The binder covers one face of a long helix in its target, an IS110 family transposase from a Flavobacteriales bacterium. A stripe of leucines and isoleucines runs along this face, bordered by lysines and glutamates, and neighbouring helices extend the surface at one end. All structures and binding outcomes here are computed predictions, with nothing measured experimentally.

Target sequence: MTGGAKQLVKAELERQLKALERSIANLEKAIKAIVNKDRELSRKNRLAQTVSGIGPVLSSELIAHTDGFTRFNTPRQLVCYVGAAPFEKTSGSSVRGKTSTSSFANKRLKSLLRLAALSAVRVQGDLRDYYLRKIAEGKRPIVVLNNVAGKIIHHLWAVIASGKPYKPHLHLS

Starting binder sequence: SPKLRKIEIAYIKLYILRRKIRRLRRRIRNDTEGRIAEFIAATRRNQDEHARIAREIAAIARM

Backbone model:
């Protein structure tokens, strides 16, 4: 292929990339509009974001994939659903029998929670203090980060259940 | 609830689109010898996908 033909193909591929990025942006805007127009979804969305490590993206996806936090009866069930617990221990929950849609959401939430845990330990606060203490005790970083992800979910559960913003310095144990 | 299900489906579509973008970016970065046949096929698939997404966005916005 000539250099001119290679540039034309590359230019078209980049045009296609920009079109996909616009489609993503438009879909994200539509989701945000739906959440913002619903009083209860908007309230839960704001409450969730008070938890260290939870940003707008993770909050909205948690709301969507947990049916507004109504799919689970215990925080442990949610931790297992999002993959923050050991793979062989689901506490006897039936969560793993969910539809292909649930399996898809499970993988997405697991990825987002890993990023949330990394973000949470990079800023001053109770989760960073927990992380550093466990490292000093000789725990492996990947194990401690998985525990941080679990703590984020427990904090989120407490916030949604109480209806009150997260108070970071009072929830470490 | 119908509203939350629509949002859930929209997030699944976002995941699929983001995977397509990652693959396309890798092709642009790594492929210095793009092929005309691959270009035509990719263009057709993406045009069909954009038309479908545009209809879905309109449907979501009119709930």
């Amino acid at each position: 292929m000539t250099g001119g033909a290679k540039q034309l193909v590359k230019a078209e591929l980049e045009r296609q990339l920009k079109a996909l990025e616009r489609s993503i942006a438009n879909l994200e805007k539509a989701i945000k509009a739906i959440v913002n127009k619903d009083r209860e979804l908007s309230r839960k969305n704001r409450l969730a974001q008070t938890v260290s490590g939870i940003g707008p993206v993770l909050s909205s996806e948690l709301i969507a994939h947990t049916d507004g936090f109504t799919r689970f009866n215990t925080p442990r069930q949610l931790v297992c659903y999002v993959g923050a617990a050991p793979f062989e221990k689901t506490s006897g929950s039936s969560v793993r029998g969910k539809t292909s849609t649930s399996s898809f959401a499970n993988k997405r939430l697991k990825s987002l929670l890993r990023l949330a845990a990394l973000s949470a330990v990079r800023v001053q606060g109770d989760l960073r203090d927990y992380y550093l203490r466990k490292i000093a005790e000789g725990k492996r970083p990947i194990v401690v980060l998985n525990n941080v992800a679990g703590k984020i979910i427990h904090h989120l559960w407490a916030v949604i259940a109480s209806g009150k913003p997260y108070k970071p310095h009072l929830h470490l144990s | 609830s119908p509203k939350l299900r629509k949002i859930e489906i929209a997030y699944i579509k976002l995941y699929i689109l983001r995977r397509k973008i990652r693959r396309l970016r890798r092709r642009i970065r790594n492929d210095t010898e793009g092929r005309i046949a691959e270009f035509i096929a990719a263009t057709r698939r993406n045009q069909d996908e954009h038309a479908r997404i545009a209809r879905e966005i309109a449907a979501i916005a009119r709930m």

The binder is a 63-residue minibinder with two helices. Both lie along the stripe, and the first also reaches target A64, H65 and F104. Mutations always refer to the binder, and each design is made from the running best, initially the starting sequence.

## Design 1

I7A, N46L and I57V give a large predicted gain and become the running best. Binder V57 keeps the contact with target L27 and adds I31. Binder A7 leaves target I34 and A64 and only grazes I31 and V35, while N46L trades a hydrogen bond to target Q16 for light contact with L17 and L20. The binder shifts, perhaps because smaller side chains let it settle better, but no mutation can be credited alone.

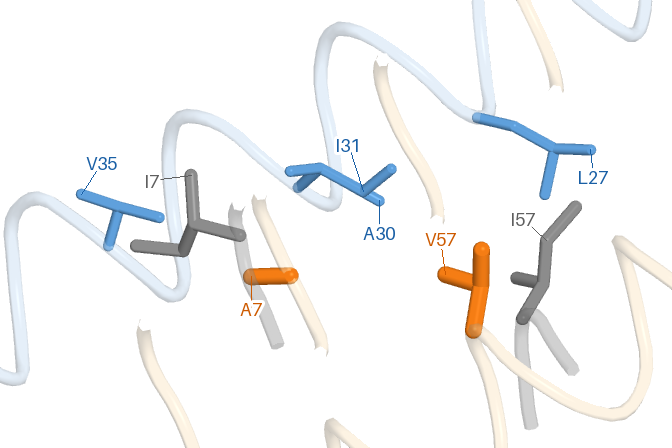
I57V and I7A near target L27, I31 and V35, with the old binder overlaid on the new pose, old side chains gray, new ones orange and target residues blue. In every panel, a dashed line is a polar contact in that particular model; the description keeps to bonds found in a majority of the models.

## Design 2

L4M, L17V and R22E leave predicted affinity about level and are not kept. The first two preserve hydrophobic contacts, position 4 with target V35 and D38 and position 17 with target I24. R22E removes a salt bridge to target E21, which therefore seems dispensable.

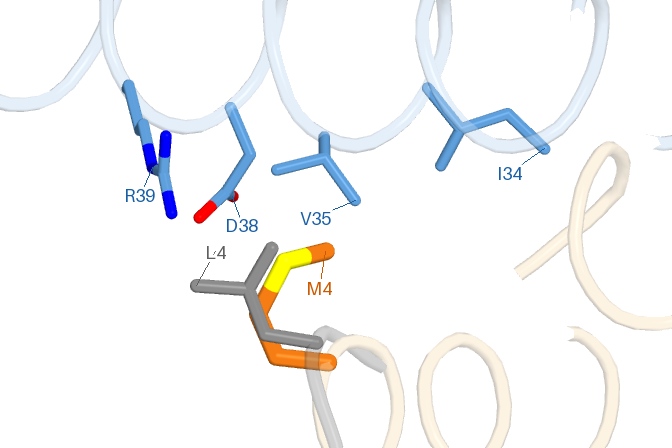
L4M beside target I34, V35, D38 and R39.

## Design 3

With I28G, Q47F and H50T, predicted affinity falls sharply. Glycine has no side chain to rest on target K10 and L13. The other mutations remove hydrogen bonds to target Q16 and S23 and packing against L20. The binder adopts a different pose, plausibly because both helices lose support at once.

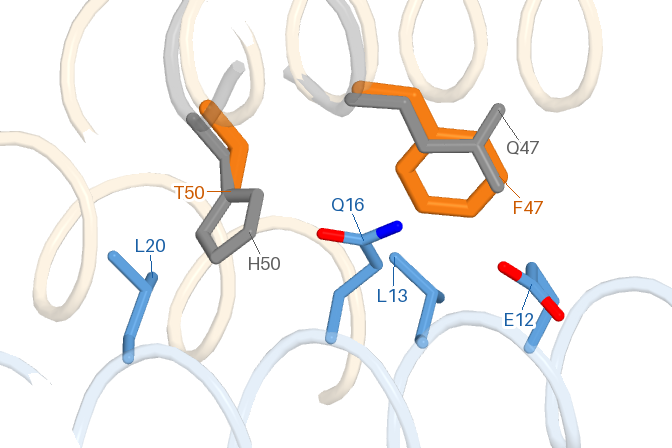
Q47F and H50T near target E12, L13, Q16 and L20, with the old binder overlaid on the new pose.

## Design 4

L4W, R18K and I60F make little predicted difference, so design 1 remains the running best. Binder K18 preserves the salt bridge to target E28, suggesting that either positive side chain serves. Binder W4 still meets target V35, and binder F60 covers target I31 as well as I34.

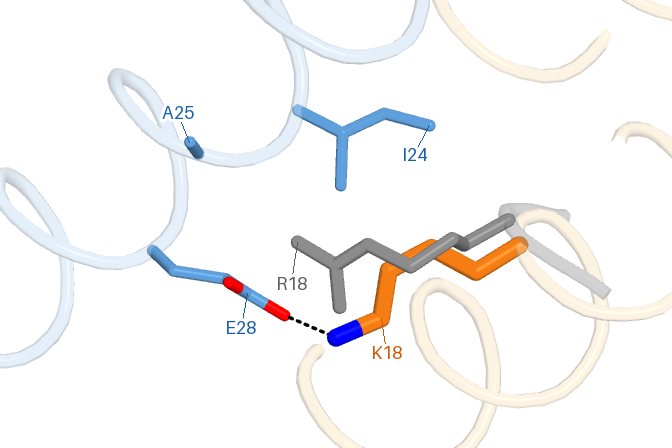
R18K beside target I24, A25 and E28.

## Design 5

The design with I21T, L24G and D31E is expected to be a much weaker binder. Previously, binder I21 and L24 both cover target L17, and binder D31 holds target K10 through a salt bridge and a backbone hydrogen bond. In the new, different pose, none of these positions keeps a stable contact. Removing hydrophobic bulk from the middle of the stripe is a likely cause.

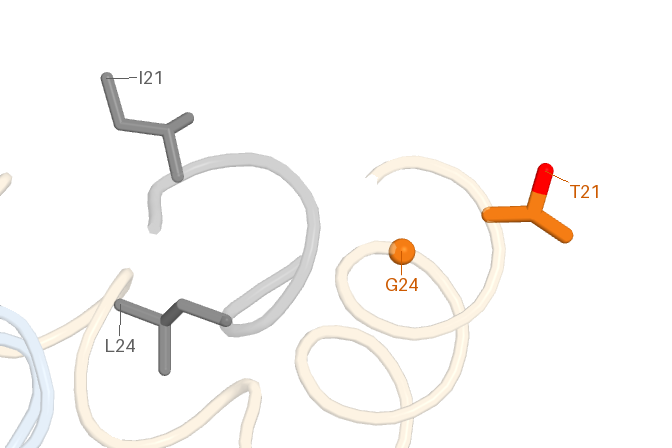
I21T and L24G, with the old binder overlaid on the new pose and no target residue near enough to draw.

## Design 6

L14R, L46M and A54L bring a large predicted loss. Binder R14 forms salt bridges with target E28 and E61, but leaves target L27 and approaches the positive R108. Position 54 also loses target L27, position 46 loses its faint contacts, and the pose shifts. The new charge pairs apparently cannot make up for the lost packing.

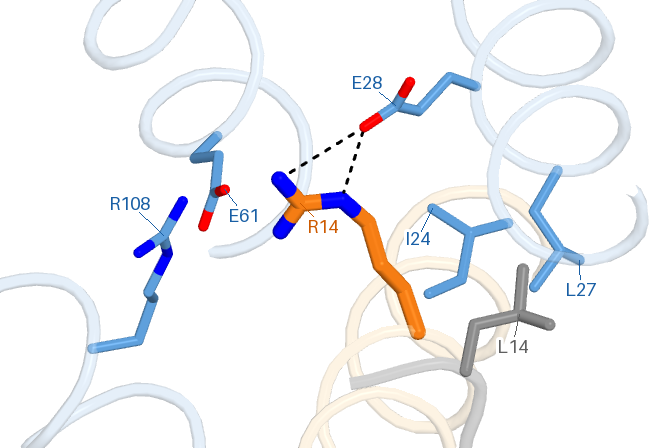
L14R among target I24, L27, E28, E61 and R108, with the old binder overlaid on the new pose.

## Design 7

Predicted affinity falls with S1R, I28D and L46M. Binder R1 gains salt bridges to target D38 and E40, and binder M46 stays marginal. I28D exchanges packing on target K10 and L13 for a backbone hydrogen bond to K10 and puts a negative charge near target E14, making it the likeliest cause.

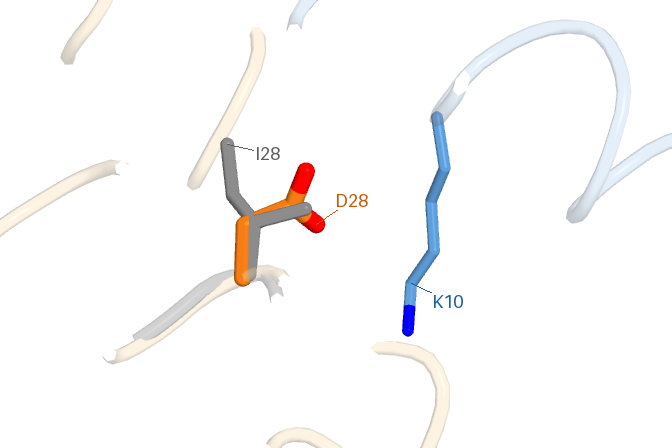
I28D beside target K10, with the old binder overlaid on the new pose.

## Design 8

L17R, R22P and D31E produce a predicted loss. In a changed pose, binder R17 reaches further across the stripe and hydrogen-bonds to target S23, but the salt bridges from positions 22 and 31 to target E21 and K10 disappear. Proline disrupts helical hydrogen bonding, which may explain why this design suffers where design 2, with glutamate at 22, does not.

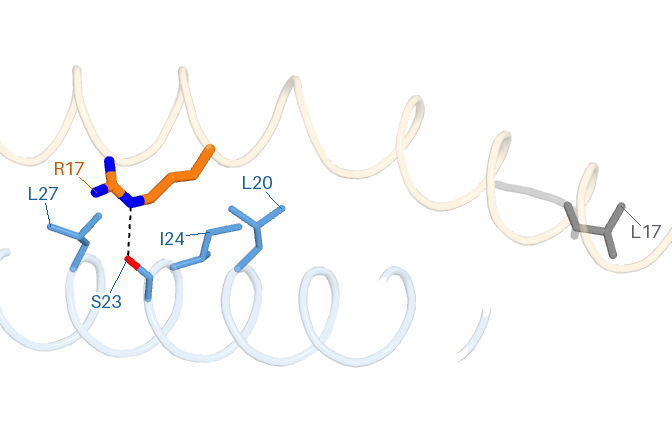
L17R near target L20, S23, I24 and L27, with the old binder overlaid on the new pose.

## Design 9

A7S, I36W and A61M are expected to make a weaker binder. Binder W36 retains target K6, V9 and K10 but loses M1, and nearby binder D31 loses its backbone hydrogen bond to target K10. Binder S7 meets target I34, while position 61 stays peripheral. These modest changes do not clearly explain the result.

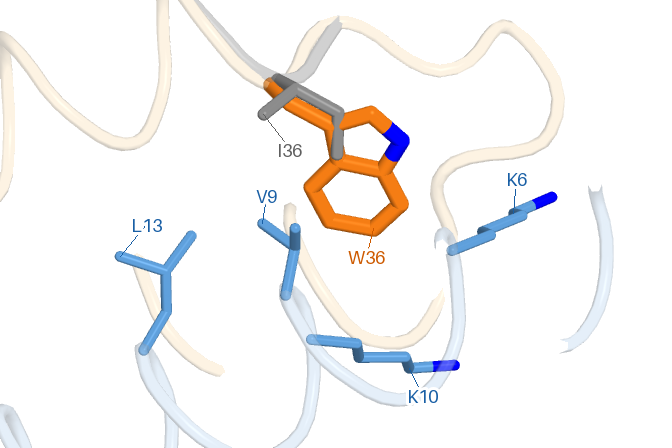
I36W near target K6, V9, K10 and L13, with the old binder overlaid on the new pose.

## Design 10

With I21V, T43L and H50Y, predicted affinity holds steady and the running best is unchanged. Binder V21 keeps target L17, L20 and E21, and binder L43 stays on target L17. H50Y gives up the hydrogen bond to target S23 but spreads onto I24 and L27, possibly an even exchange.

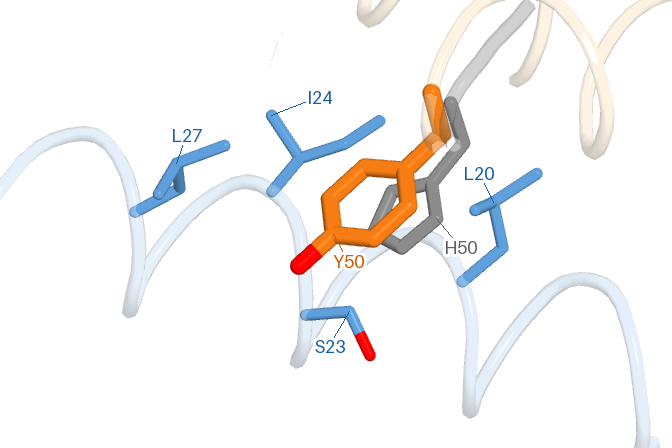
H50Y beside target L20, S23, I24 and L27.

## Design 11

Predicted affinity rises with K3L, R27E and R62A, and all three join the running best. K3L replaces a lysine against target I34 with a leucine against V35, a good hydrophobic match. Binder L4 now reaches target L41 and D67, and binder S1 makes a backbone hydrogen bond to D67. Positions 27 and 62 have no lasting target contact before or after, so K3L is the natural suspect, although the lower positive charge could also contribute.

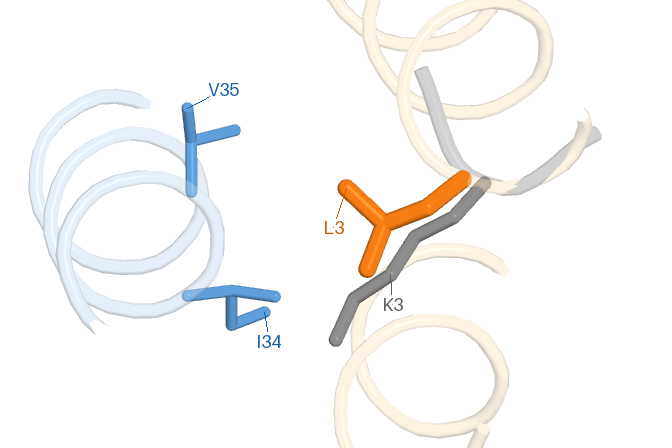
K3L beside target I34 and V35, with the old binder overlaid on the new pose.

## Design 12

L3K, A7I and I21V give a predicted loss against the new running best. Binder K3 only brushes target I34, and binder I7 takes up target I31 and V35 while binder L3 and L4 lose their contacts with V35. I21V keeps its contacts, as in design 10, so the two returns to starting residues are more likely responsible.

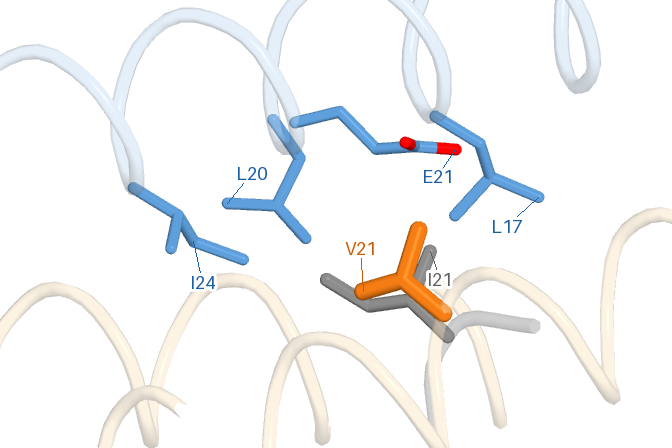
I21V among target L17, L20, E21 and I24.

## Design 13

L4Y, E8I and R25V send predicted affinity steeply down. E8I removes the salt bridge to target R71, and R25V removes those to target E14 and E21. Binder Y4 finds new neighbours but leaves target D67, and binder Y11 loses its hydrogen bond to target S60. The first helix thus loses polar links in several places, and any of them may matter.

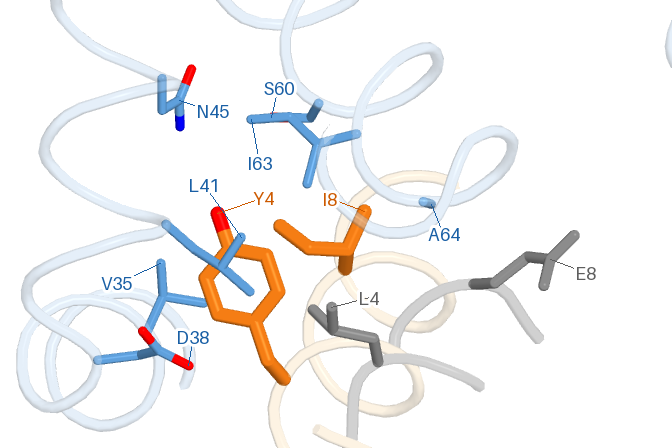
L4Y and E8I near target V35, D38, L41, S60, I63 and A64.

## Design 14

The combination of L3G, R22L and R25F is expected to bind far more weakly. The binder cannot be placed reliably, so its new contacts are unknown. The mutations remove the leucine that meets target V35 and the arginine that pairs with target E14 and E21, both plausible costs. Binder R22 has little contact to lose.

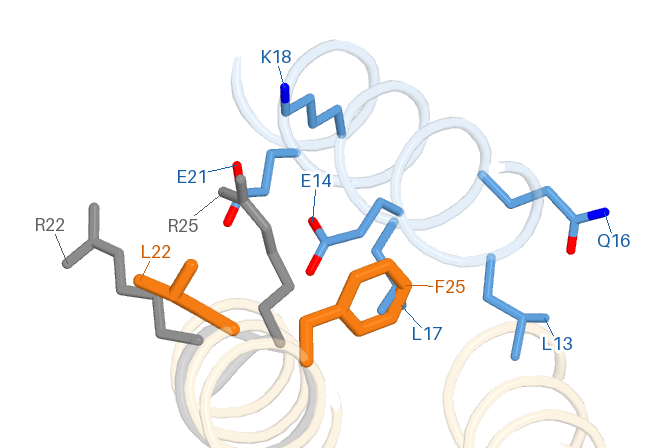
R25F and R22L near target E14, L17, K18 and E21, with the variant overlaid on the earlier pose.

## Design 15

L4V, Y11A and L17N cause a large predicted loss. Binder Y11 spans target E28, I31, S60, E61 and A64 and hydrogen-bonds to S60, whereas alanine reaches only I31. Losing this bridge between target helices probably matters, though L4V also gives up target V35, L41 and D67, and L17N loosens the contact with target I24.

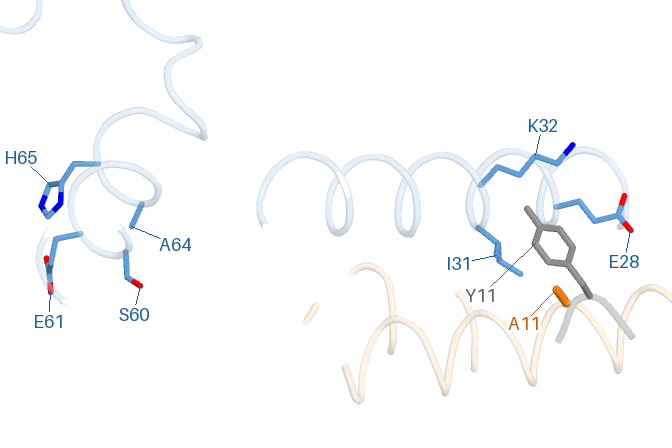
Y11A among target E28, I31, S60, E61 and A64.

## Design 16

With S1N, Y15F and R25M, the design is expected to be a weaker binder. Position 1 loses its hydrogen bond to target D67, and position 15 moves from target F104 and R108 to S60. Binder M25 still touches target L17 but cannot form salt bridges, again suggesting that a hydrophobic side chain is not enough there.

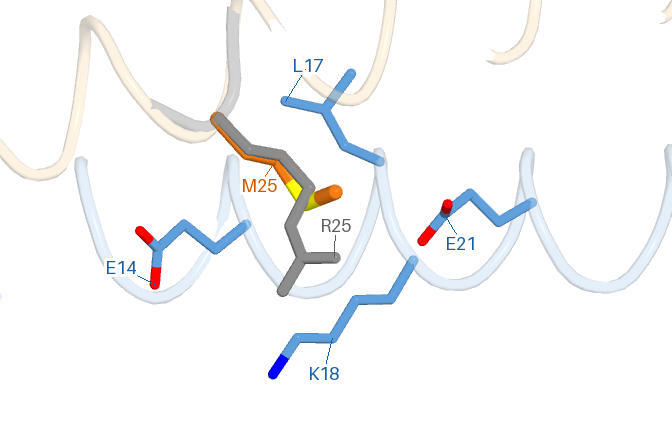
R25M near target E14, L17, K18 and E21, with the old binder overlaid on the new pose.

## Design 17

E8K, R22A and A54D leave predicted affinity essentially unchanged and are not carried forward. Binder K8 still lies against target A64 and H65, although it now faces R71 with a like charge, so that salt bridge appears optional. Binder D54 keeps target L27, and R22A removes only a glancing contact.

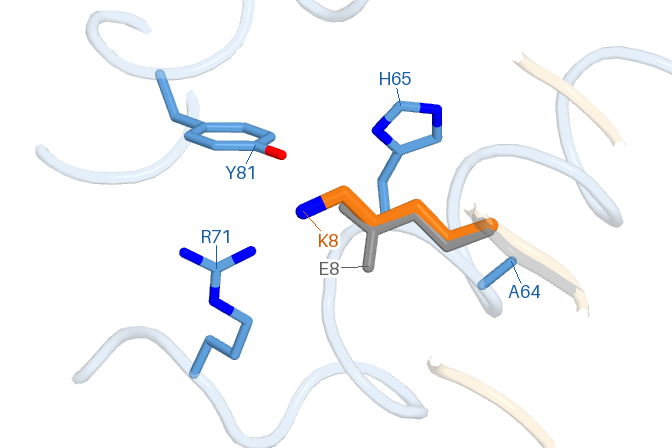
E8K beside target A64, H65, R71 and Y81.

## Design 18

L4H, I28E and R29K lower predicted affinity. Binder H4 moves to target I34, K37 and D38, while binder E8 leaves target A64 and H65. Like I28D, I28E loses packing on target K10 and L13 and sets an acid near E14, where repulsion is likely. R29K removes only a faint contact with target E14.

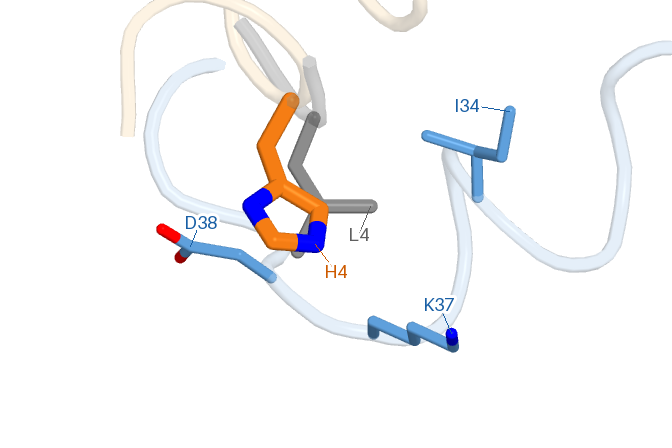
L4H beside target I34, K37 and D38, with the old binder overlaid on the new pose.

## Design 19

L4K, F39N and I60Q lead to a large predicted loss. Binder K4 hydrogen-bonds to target N36 instead of lying against V35, L41 and D67, and binder E8 again leaves target A64 and H65. I60Q loses target I34, while position 39 stays marginal. Polar side chains at 4 and 60 seem poorly suited to this hydrophobic patch.

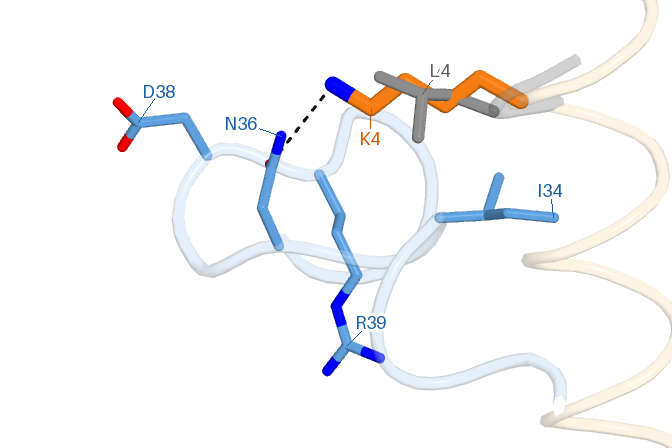
L4K near target I34, N36, D38 and R39, with the old binder overlaid on the new pose.

## What this target wants

Design 11 is the best overall, carrying K3L, I7A, R27E, N46L, I57V and R62A. It is expected to be a much stronger binder than the start, and its interface is predicted with confidence.

Final sequence: SPLLRKAEIAYIKLYILRRKIRRLRREIRNDTEGRIAEFIAATRRLQDEHARIAREVAAIAAM

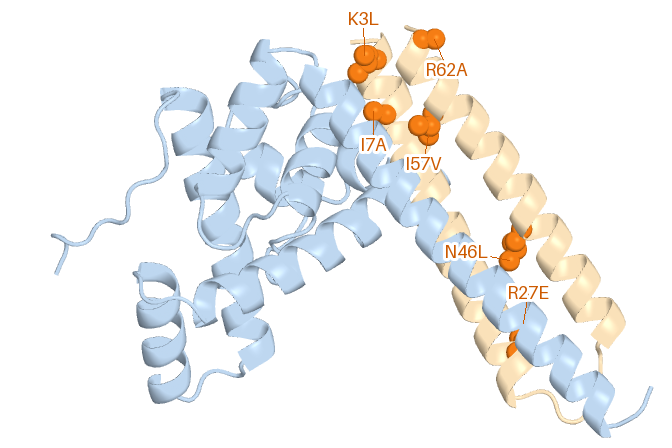
The final complex, with the target pale blue, the binder pale orange and side chains that differ from the start as orange spheres.

Because mutations always come in groups, preferences at single positions are inferences. The predictions favor continuous hydrophobic cover of the target stripe from V9 to V35, supplied by binder L3, L14, L17, I21, L24 and I28 on the first helix and I36, I40, V57 and I60 on the second. They favor a small alanine at binder position 7 and a sizeable nonpolar residue at 4, where methionine and tryptophan are tolerated in place of leucine. Tyrosines at 11 and 15 reach the neighbouring target helices.

Along the stripe's edges, the predictions favor binder R25 against target E14 and E21, a positive residue at binder position 18 against target E28, and binder D31 against target K10. The salt bridges from binder positions 8 and 22 appear expendable. The predictions disfavor acids at binder position 28, hydrophobic replacements for R25, glycine or proline within the first helix, and new salt bridges that come at the cost of hydrophobic packing.